# Designing a minibinder for a clostridial eL8/eL30/eS12/Gadd45 domain protein

Target, a ribosomal protein eL8/eL30/eS12/Gadd45 domain-containing protein from Clostridia: MEIKNNTRLYGMLGFAMRAGRVIIGTEIVCSSMSRRGKDSPKLVLVSFTASAGTKKKVLTKSEFYHIDCIVIDIDSGELGRLLGKTYAPTVIAITDERFADEIKRAIGSDNQGGDQ

Starting binder, 75 residues: SEEKRAKFKRAARTMSEVMKLLLQDGYPKEEALRIMKRQSENQTKVVAQTPEDRELFKEIFKEAFEEVKKEFEAQ

This is the structural model for those sequences.
């Protein structure tokens, strides 16, 4: 069994989706990066299964717009299932600072290992 | 441990492939290195939980980066 199951991260992604604070899709996320205000991307997440070209595009554009972008260890199939989709998205963005901060904490937390 | 190492290698290879594309496309070297440094920090958080694992990942990441650098310079 994989010991890399991060229940906190998955829970926060689900909450963000139900709150309507997730943008899904490479092109939509990239085009949204120039937005300002409450609907602008605060955190971009890229599945490790995204192509190197997709990763390059998203990483360079997010760097240009100073948006945090993290490649996550969740395959696109699992990401789709988490978000209630029948397809396998490789790129999403969180448009709420609070959800974005909690997701970043879940990624950097040690609660996957059960100590600290 | 074998599972951890495979995960670390996958994360490092993911980023080295992106670095290769950046260099092939003529992306400014200083900006590519900045992206790589930021993503090294991010990937450490994603895959490594203990100080020992973080050190192991840093070595694996460094090796993948040097491999790309050598390959690019061999043109």
């Amino acid at each position: 069994m994989e010991i890399k199951n991060n229940t906190r991260l998955y829970g926060m992604l689900g909450f963000a989706m139900r709150a309507g604070r997730v943008i899904i899709g490479t092109e939509i996320v990239c085009s949204s990066m120039s937005r300002r205000g409450k609907d602008s991307p605060k955190l971009v997440l890229v599945s490790f299964t995204a192509s190197a070209g997709t990763k390059k595009k998203v990483l360079t554009k997010s760097e240009f717009y100073h948006i945090d972008c993290i490649v996550i260890d969740i395959d696109s199939g699992e990401l789709g299932r988490l978000l209630g989709k029948t397809y396998a998205p490789t790129v999403i963005a969180i448009t709420d600072e609070r959800f974005a901060d909690e997701i970043k904490r879940a990624i950097g937390s040690d609660n996957q290992g059960g100590d600290q | 441990s074998e599972e951890k190492r495979a995960k670390f290698k996958r994360a490092a290879r993911t980023m080295s492939e992106v670095m290769k594309l950046l260099l092939q496309d003529g992306y400014p070297k200083e900006e590519a290195l900045r992206i790589m440094k930021r993503q090294s920090e991010n990937q450490t958080k994603v895959v490594a939980q203990t100080p020992e694992d973080r050190e192991l990942f840093k070595e694996i990441f460094k090796e993948a980066f040097e491999e790309v650098k050598k390959e690019f310079e061999a043109q």

The site spans a target helix bearing K55, K56, L59, T60 and E63, a strand from C69 to V71, nearby F48 and D73, and a helix around G108. The binder meets it mainly with helices 1 and 2. All structures and outcomes here are computed predictions, unverified by experiment.

## Round 1: L to R at position 22, R to W at position 34, Q to E at position 49

This variant is likely to bind less avidly than the starting design. In helix 1, R22 trades packing against target K56 for a hydrogen bond to T60. Loop residue E49 settles against target G108, while W34 remains peripheral. The binder shifts and loses hydrogen bonds to the target's C69 backbone, which may outweigh its new contacts. The mutations are dropped.

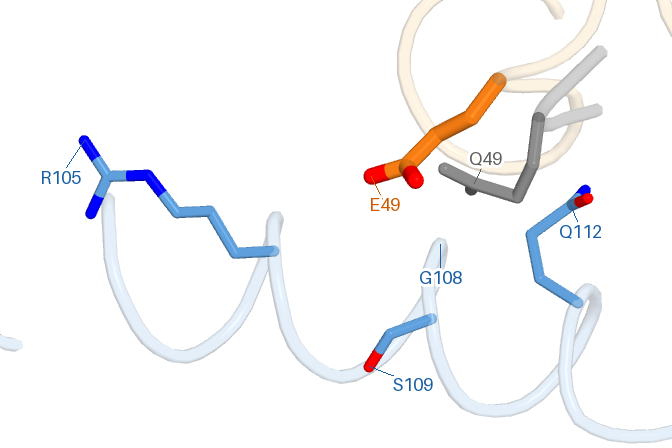
Q to E at position 49 near target G108, old binder overlaid on the new pose, with the old side chain gray, the new orange and target residues blue. Here and below, any dashes link polar atoms that lie close in one sampled model; the text goes by what most predictions agree on, which may be fewer bonds.

## Round 2: T to S at position 14

The predicted outcome is a gain in binding. T14 in helix 1 only rests against target K55, whereas S14 also hydrogen-bonds to it and touches V71. The binder shifts, giving up contacts with target T60 and C69 but pairing its E17 with K55. Removing a methyl group may let the helix seat better. S14 is kept.

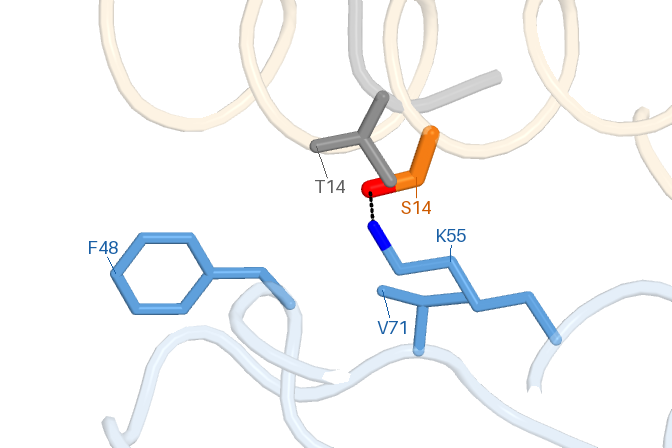
T to S at position 14, with target F48, K55 and V71.

## Round 3: S to I at position 1

After this mutation, the binder is expected to show a large loss in affinity relative to the best design so far. Terminal S1 touches target D115, while I1 has no lasting contact. Serine may suit an acidic neighbor better, but this hardly explains so large a drop. S1 stays.

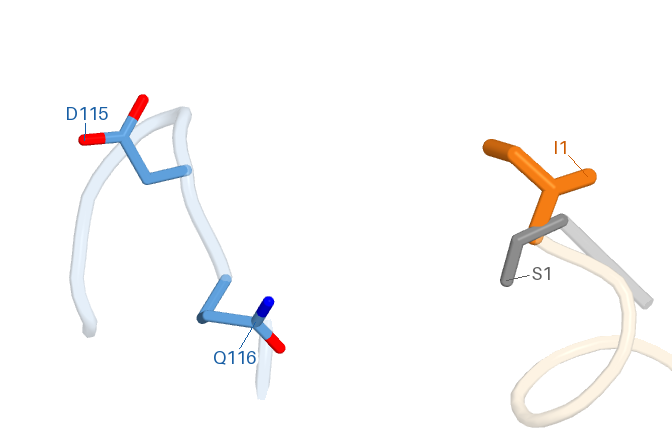
S to I at position 1, with target D115 and Q116.

## Round 4: R to D at position 38

Consider this charge reversal in helix 2. It is predicted to hurt binding severely. R38 lies against target E63 and forms a salt bridge with it; with D38, no reliable binding pose emerges. Aspartate is shorter and probably repels E63. R38 stays.

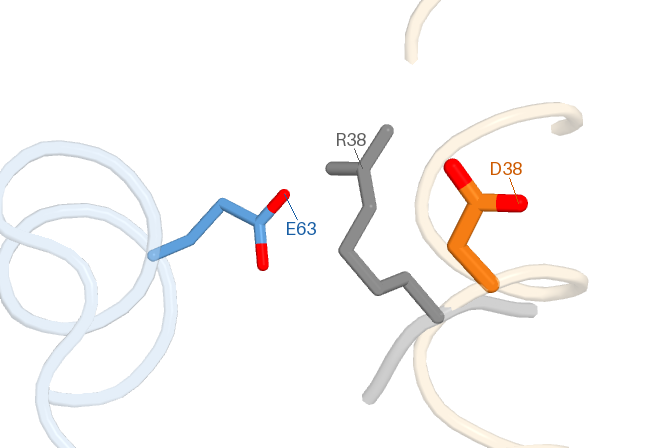
R to D at position 38 near target E63, overlaid on the earlier pose.

## Round 5: E to M at position 17, R to N at position 38, Q to V at position 43

This variant is likely to bind far less avidly than the best design so far. It cannot be placed with confidence. Neutral M17 and N38 cannot form the salt bridges to target K55 and E63, and V43 lacks the amide with which Q43, in helix 2, hydrogen-bonds to the target's V71 backbone. Any of these could matter, and none is kept.

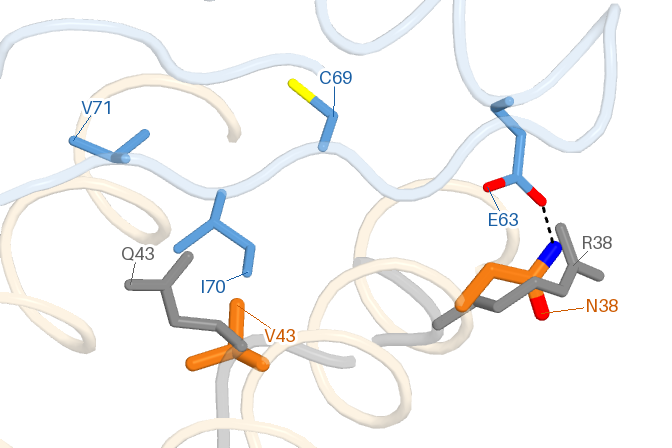
Q to V at position 43 and R to N at position 38, with target E63 and V71.

## Round 6: E to F at position 3, K to R at position 7, Q to R at position 43, Q to L at position 49

The computed outcome is a large loss of binding. Binder E3 has no regular partner, but K7 touches target D73, Q43 holds the V71 backbone and Q49 meets G108. The variant has no dependable pose, leaving the cause unclear, and is discarded.

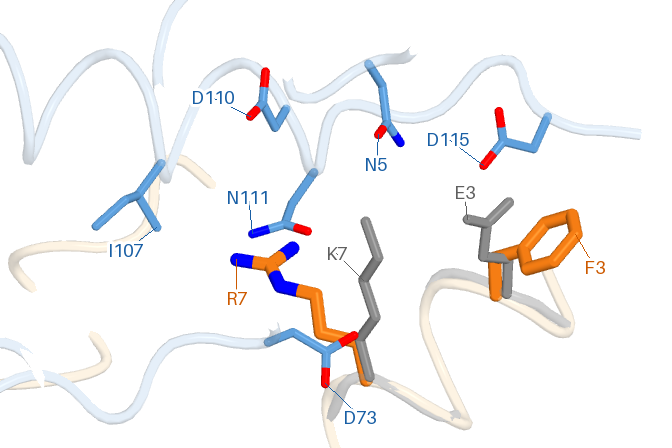
K to R at position 7 and E to F at position 3 near target D73 and D110, overlaid on the earlier pose.

## Round 7: L to M at position 22, V to H at position 46, K to R at position 70

After these mutations, the binder is predicted to gain affinity over the best design so far. Flexible M22 keeps leucine's contact with target K56 and also reaches T60. In helix 2, H46 retains valine's packing on target I70 and K104, loses I107, and adds a backbone-to-backbone hydrogen bond with G108. Binder position 70, in helix 3, stays off the interface. Positions 22 and 46 are plausible contributors, though neither is isolated. All are carried forward.

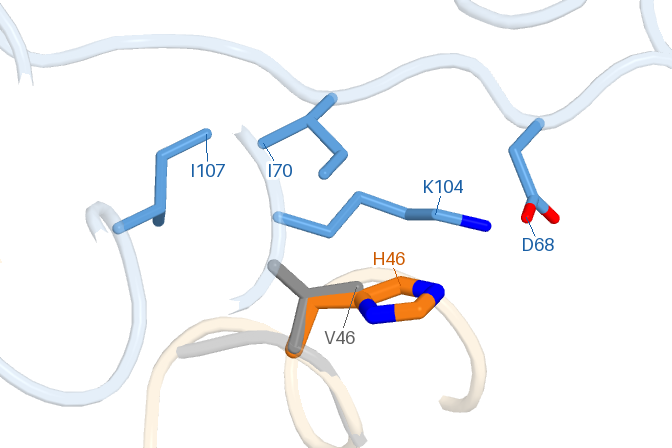
V to H at position 46, with target I70, K104 and I107.

## Round 8: S to Q at position 14, V to E at position 18, H to Y at position 46

Take these mutations together. They are predicted to hurt binding badly. No trustworthy pose remains. Q14 and Y46 may be too bulky, and E18 puts a charge where valine nestles among target K55, K56 and L59. All are dropped.

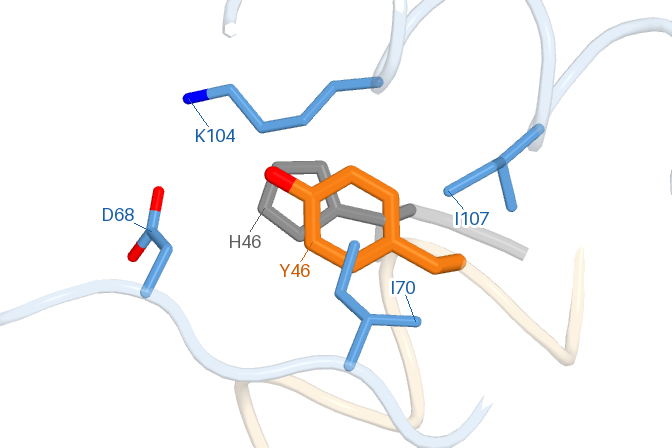
H to Y at position 46, with target I70, K104 and I107.

## Round 9: Q to K at position 49

This variant is likely to bind about as well as the best design so far. The loop residue keeps its contact with target G108 and loses Q112, suggesting that the latter adds little. Q49 stays.

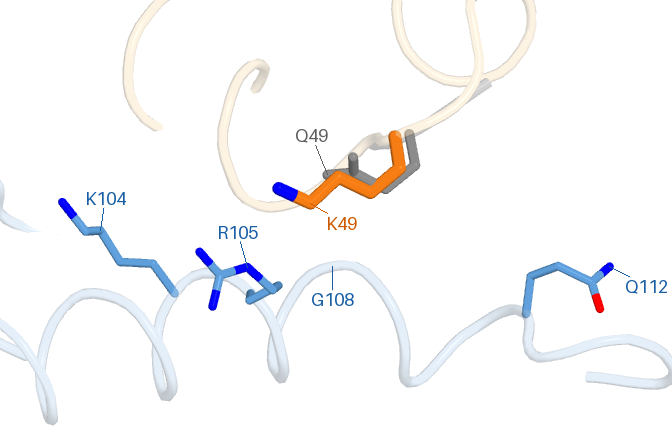
Q to K at position 49, with target G108 and Q112.

## Round 10: K to L at position 7, M to Q at position 36, Q to G at position 39, Q to R at position 43

The modelled outcome is a large loss of binding. The binder shifts, and L7 leaves target D73 for M1 and I3. R43 abandons the target's V71 backbone to pair with D73, while binder R10 loses that salt bridge. G39 gains a backbone hydrogen bond to target V71 but gives up L59 and E63, and glycine may weaken helix 2. Q36 makes no lasting contact. The new contacts apparently fail to compensate, and nothing is kept.

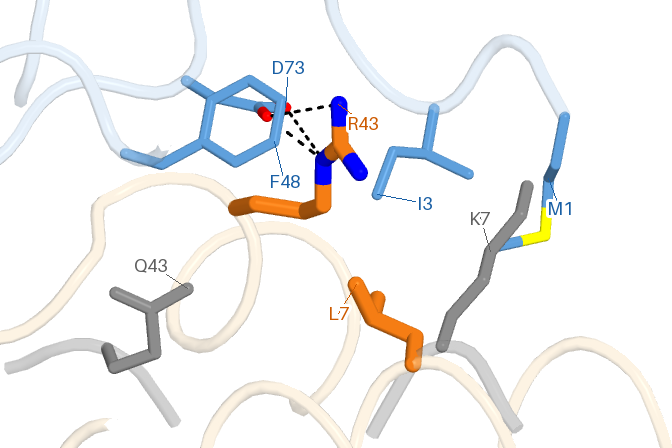
Q to R at position 43 and K to L at position 7 near target I3 and D73, old binder overlaid on the new pose.

## Round 11: A to G at position 6

After this mutation, the binder is expected to match the best design so far in affinity. This helix 1 position has no sustained target contact with either residue, which probably explains the tolerance. A6 stays.

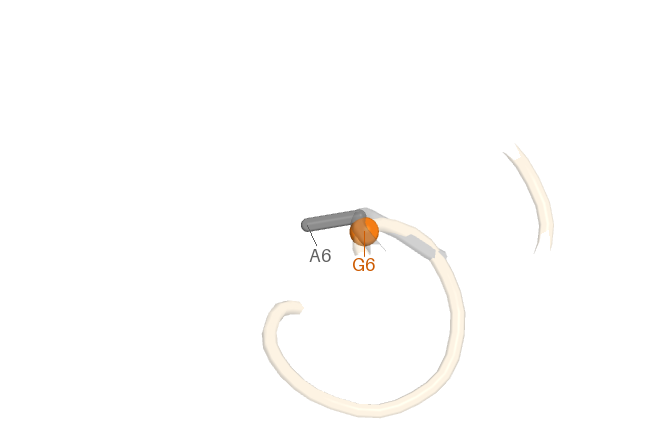
A to G at position 6, with no target residue close enough to draw.

## Round 12: L to Y at position 21, I to K at position 35, Q to T at position 39, N to M at position 42

Consider these mutations as a set. They are predicted to hurt binding greatly. Y21 adds target G53 to its contacts with A52 and K56, but binder D25 loses its salt bridge to K56. In helix 2, K35 only grazes target E63, T39 loses the hydrogen bond to it, and M42 loses the one to the C69 backbone. Extra packing seems not to repay these losses. The set is dropped.

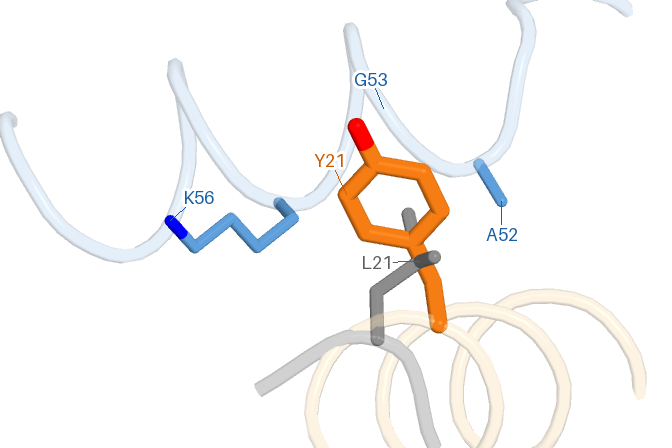
L to Y at position 21, with target A52, G53 and K56.

## Round 13: M to L at position 15, E to D at position 17, Q to E at position 43, V to A at position 47

This variant is likely to bind far less avidly than the best design so far. Shorter D17 loses the salt bridge to target K55, and E43 loses the hydrogen bond to the V71 backbone. A47 gives up packing on target N111, while position 15 remains marginal. The broken polar links are plausible causes, and nothing is kept.

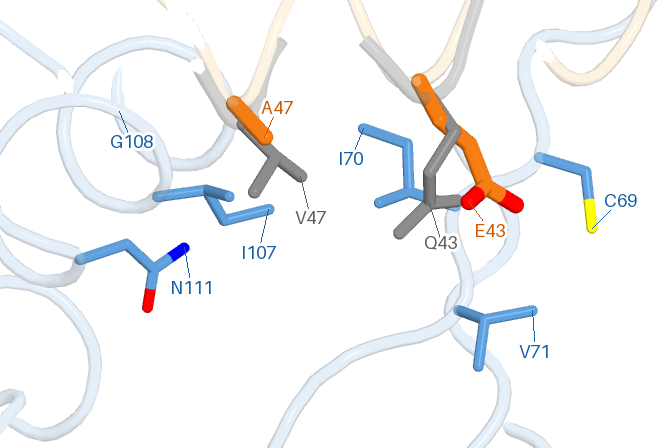
V to A at position 47 and Q to E at position 43, with target V71, G108 and N111.

## Round 14: K to R at position 4, M to A at position 15, D to N at position 25, R to L at position 38

The predicted outcome is a large loss of binding. No credible pose is found. Binder K4 and M15 only brush the target, but N25 and L38 remove the charges that pair with target K56 and E63. Losing R38 may suffice, as round 4 hints. All are discarded.

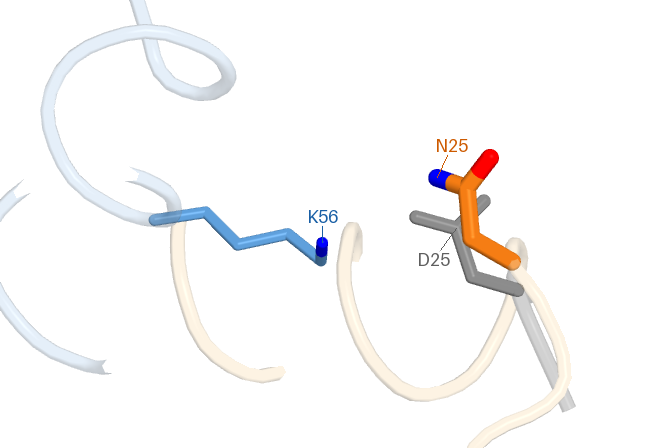
D to N at position 25 near target K56, overlaid on the earlier pose.

## Round 15: S to F at position 14, M to L at position 22, Q to H at position 43

After these mutations, the binder is expected to lose much affinity relative to the best design so far. Its placement becomes uncertain. F14 replaces the small hydrogen-bonding partner of target K55 with a large ring, and H43 may miss the V71 backbone. L22 restores a residue tolerated earlier, so it is a less likely cause. None is kept.

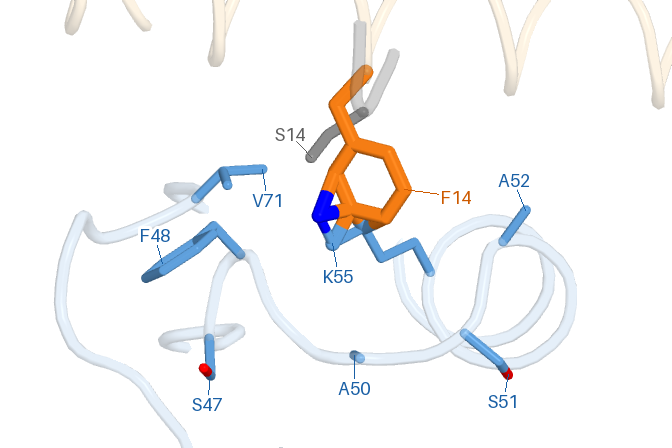
S to F at position 14, with target F48, K55 and V71.

## Round 16: K to D at position 4

Take this charge reversal in helix 1. It is predicted to hurt binding. K4 skims target N111, Q112 and G114, whereas D4 has no lasting contact. Such light contacts explain little, though acidic residues in the target's tail may disfavor aspartate. K4 stays.

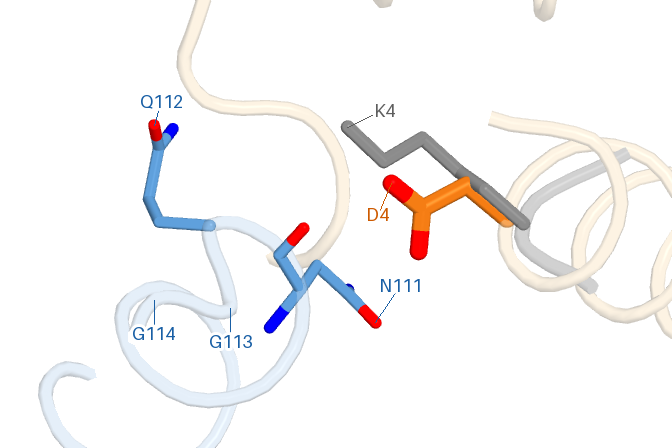
K to D at position 4, with target N111, Q112 and G114.

## Round 17: F to H at position 72

This variant is likely to bind about as well as the best design so far. Neither residue engages the target from this spot in helix 3. The mutation is not adopted here.

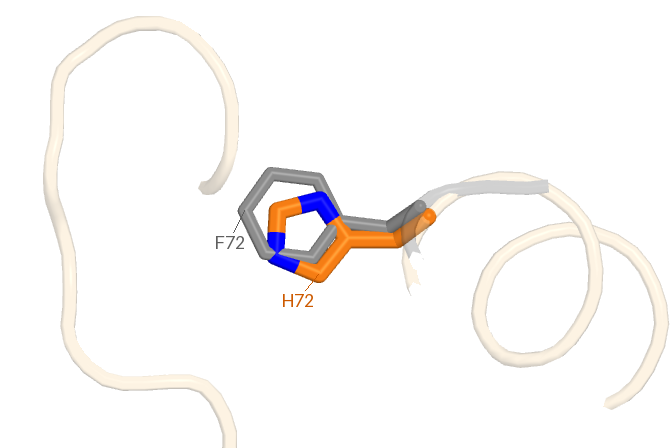
F to H at position 72, with no target residue close enough to draw.

## Round 18: Q to R at position 39, N to I at position 42, V to A at position 47, F to H at position 72

The predicted outcome is a gain in binding. R39 keeps contact with target L59, replaces glutamine's hydrogen bond to E63 with a salt bridge, and hydrogen-bonds to the I67 backbone. I42 exchanges the bond to target C69 for packing on D68, and A47 swaps packing on target N111 for a hydrogen bond through its own backbone. H72, neutral alone, remains off the interface. Arginine's charge and reach plausibly help, but the credit cannot be separated. All are kept.

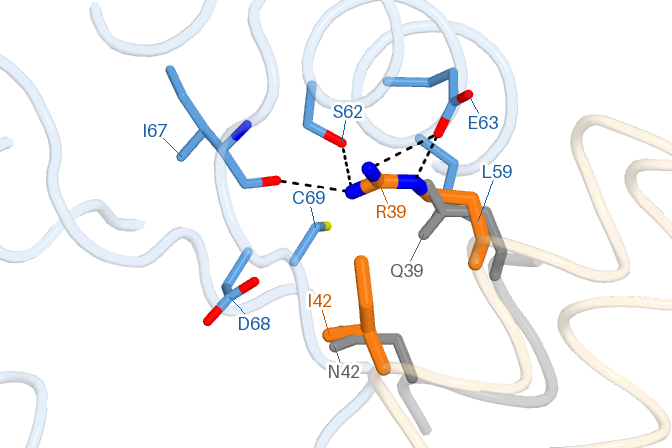
Q to R at position 39 and N to I at position 42, with target L59, E63, I67 and D68.

## The final design

The best design combines rounds 2, 7 and 18. It has a confidently modelled interface and is predicted to bind far better than the starting design.

Final binder: SEEKRAKFKRAARSMSEVMKLMLQDGYPKEEALRIMKRRSEIQTKHAAQTPEDRELFKEIFKEAFEEVKREHEAQ

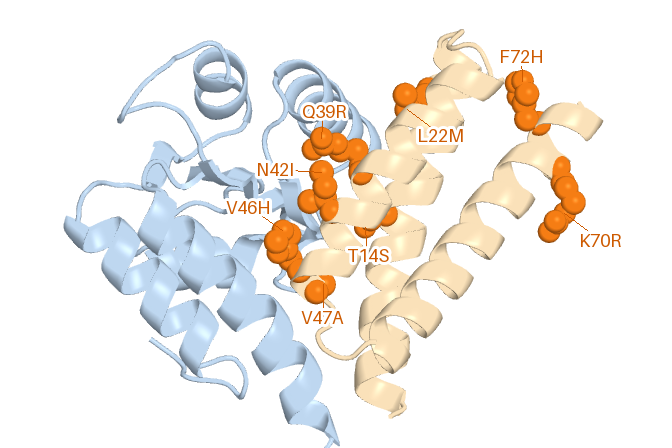
The final complex, target pale blue and binder pale orange, with side chains that differ from the start as orange spheres.

## What this target wants

The predictions favor matched charges: binder R38 and R39 at target E63, binder E17 and D25 at target K55 and K56, and binder R10 at target D73. Between these, they favor a small hydroxyl side chain at binder position 14 and nonpolar V18, L21 and M22 along the target helix. In helix 2, Q43 supplies an amide for the target's V71 backbone, and H46 fits against target I70 and K104.

They argue against aspartate at binder positions 4 and 38 and isoleucine at position 1, each unfavorable alone. Replacing Q43, enlarging S14 and altering E17 also look risky, though these are only tried alongside other mutations. Binder positions 6, 49 and 72 each tolerate the substitution tried there alone.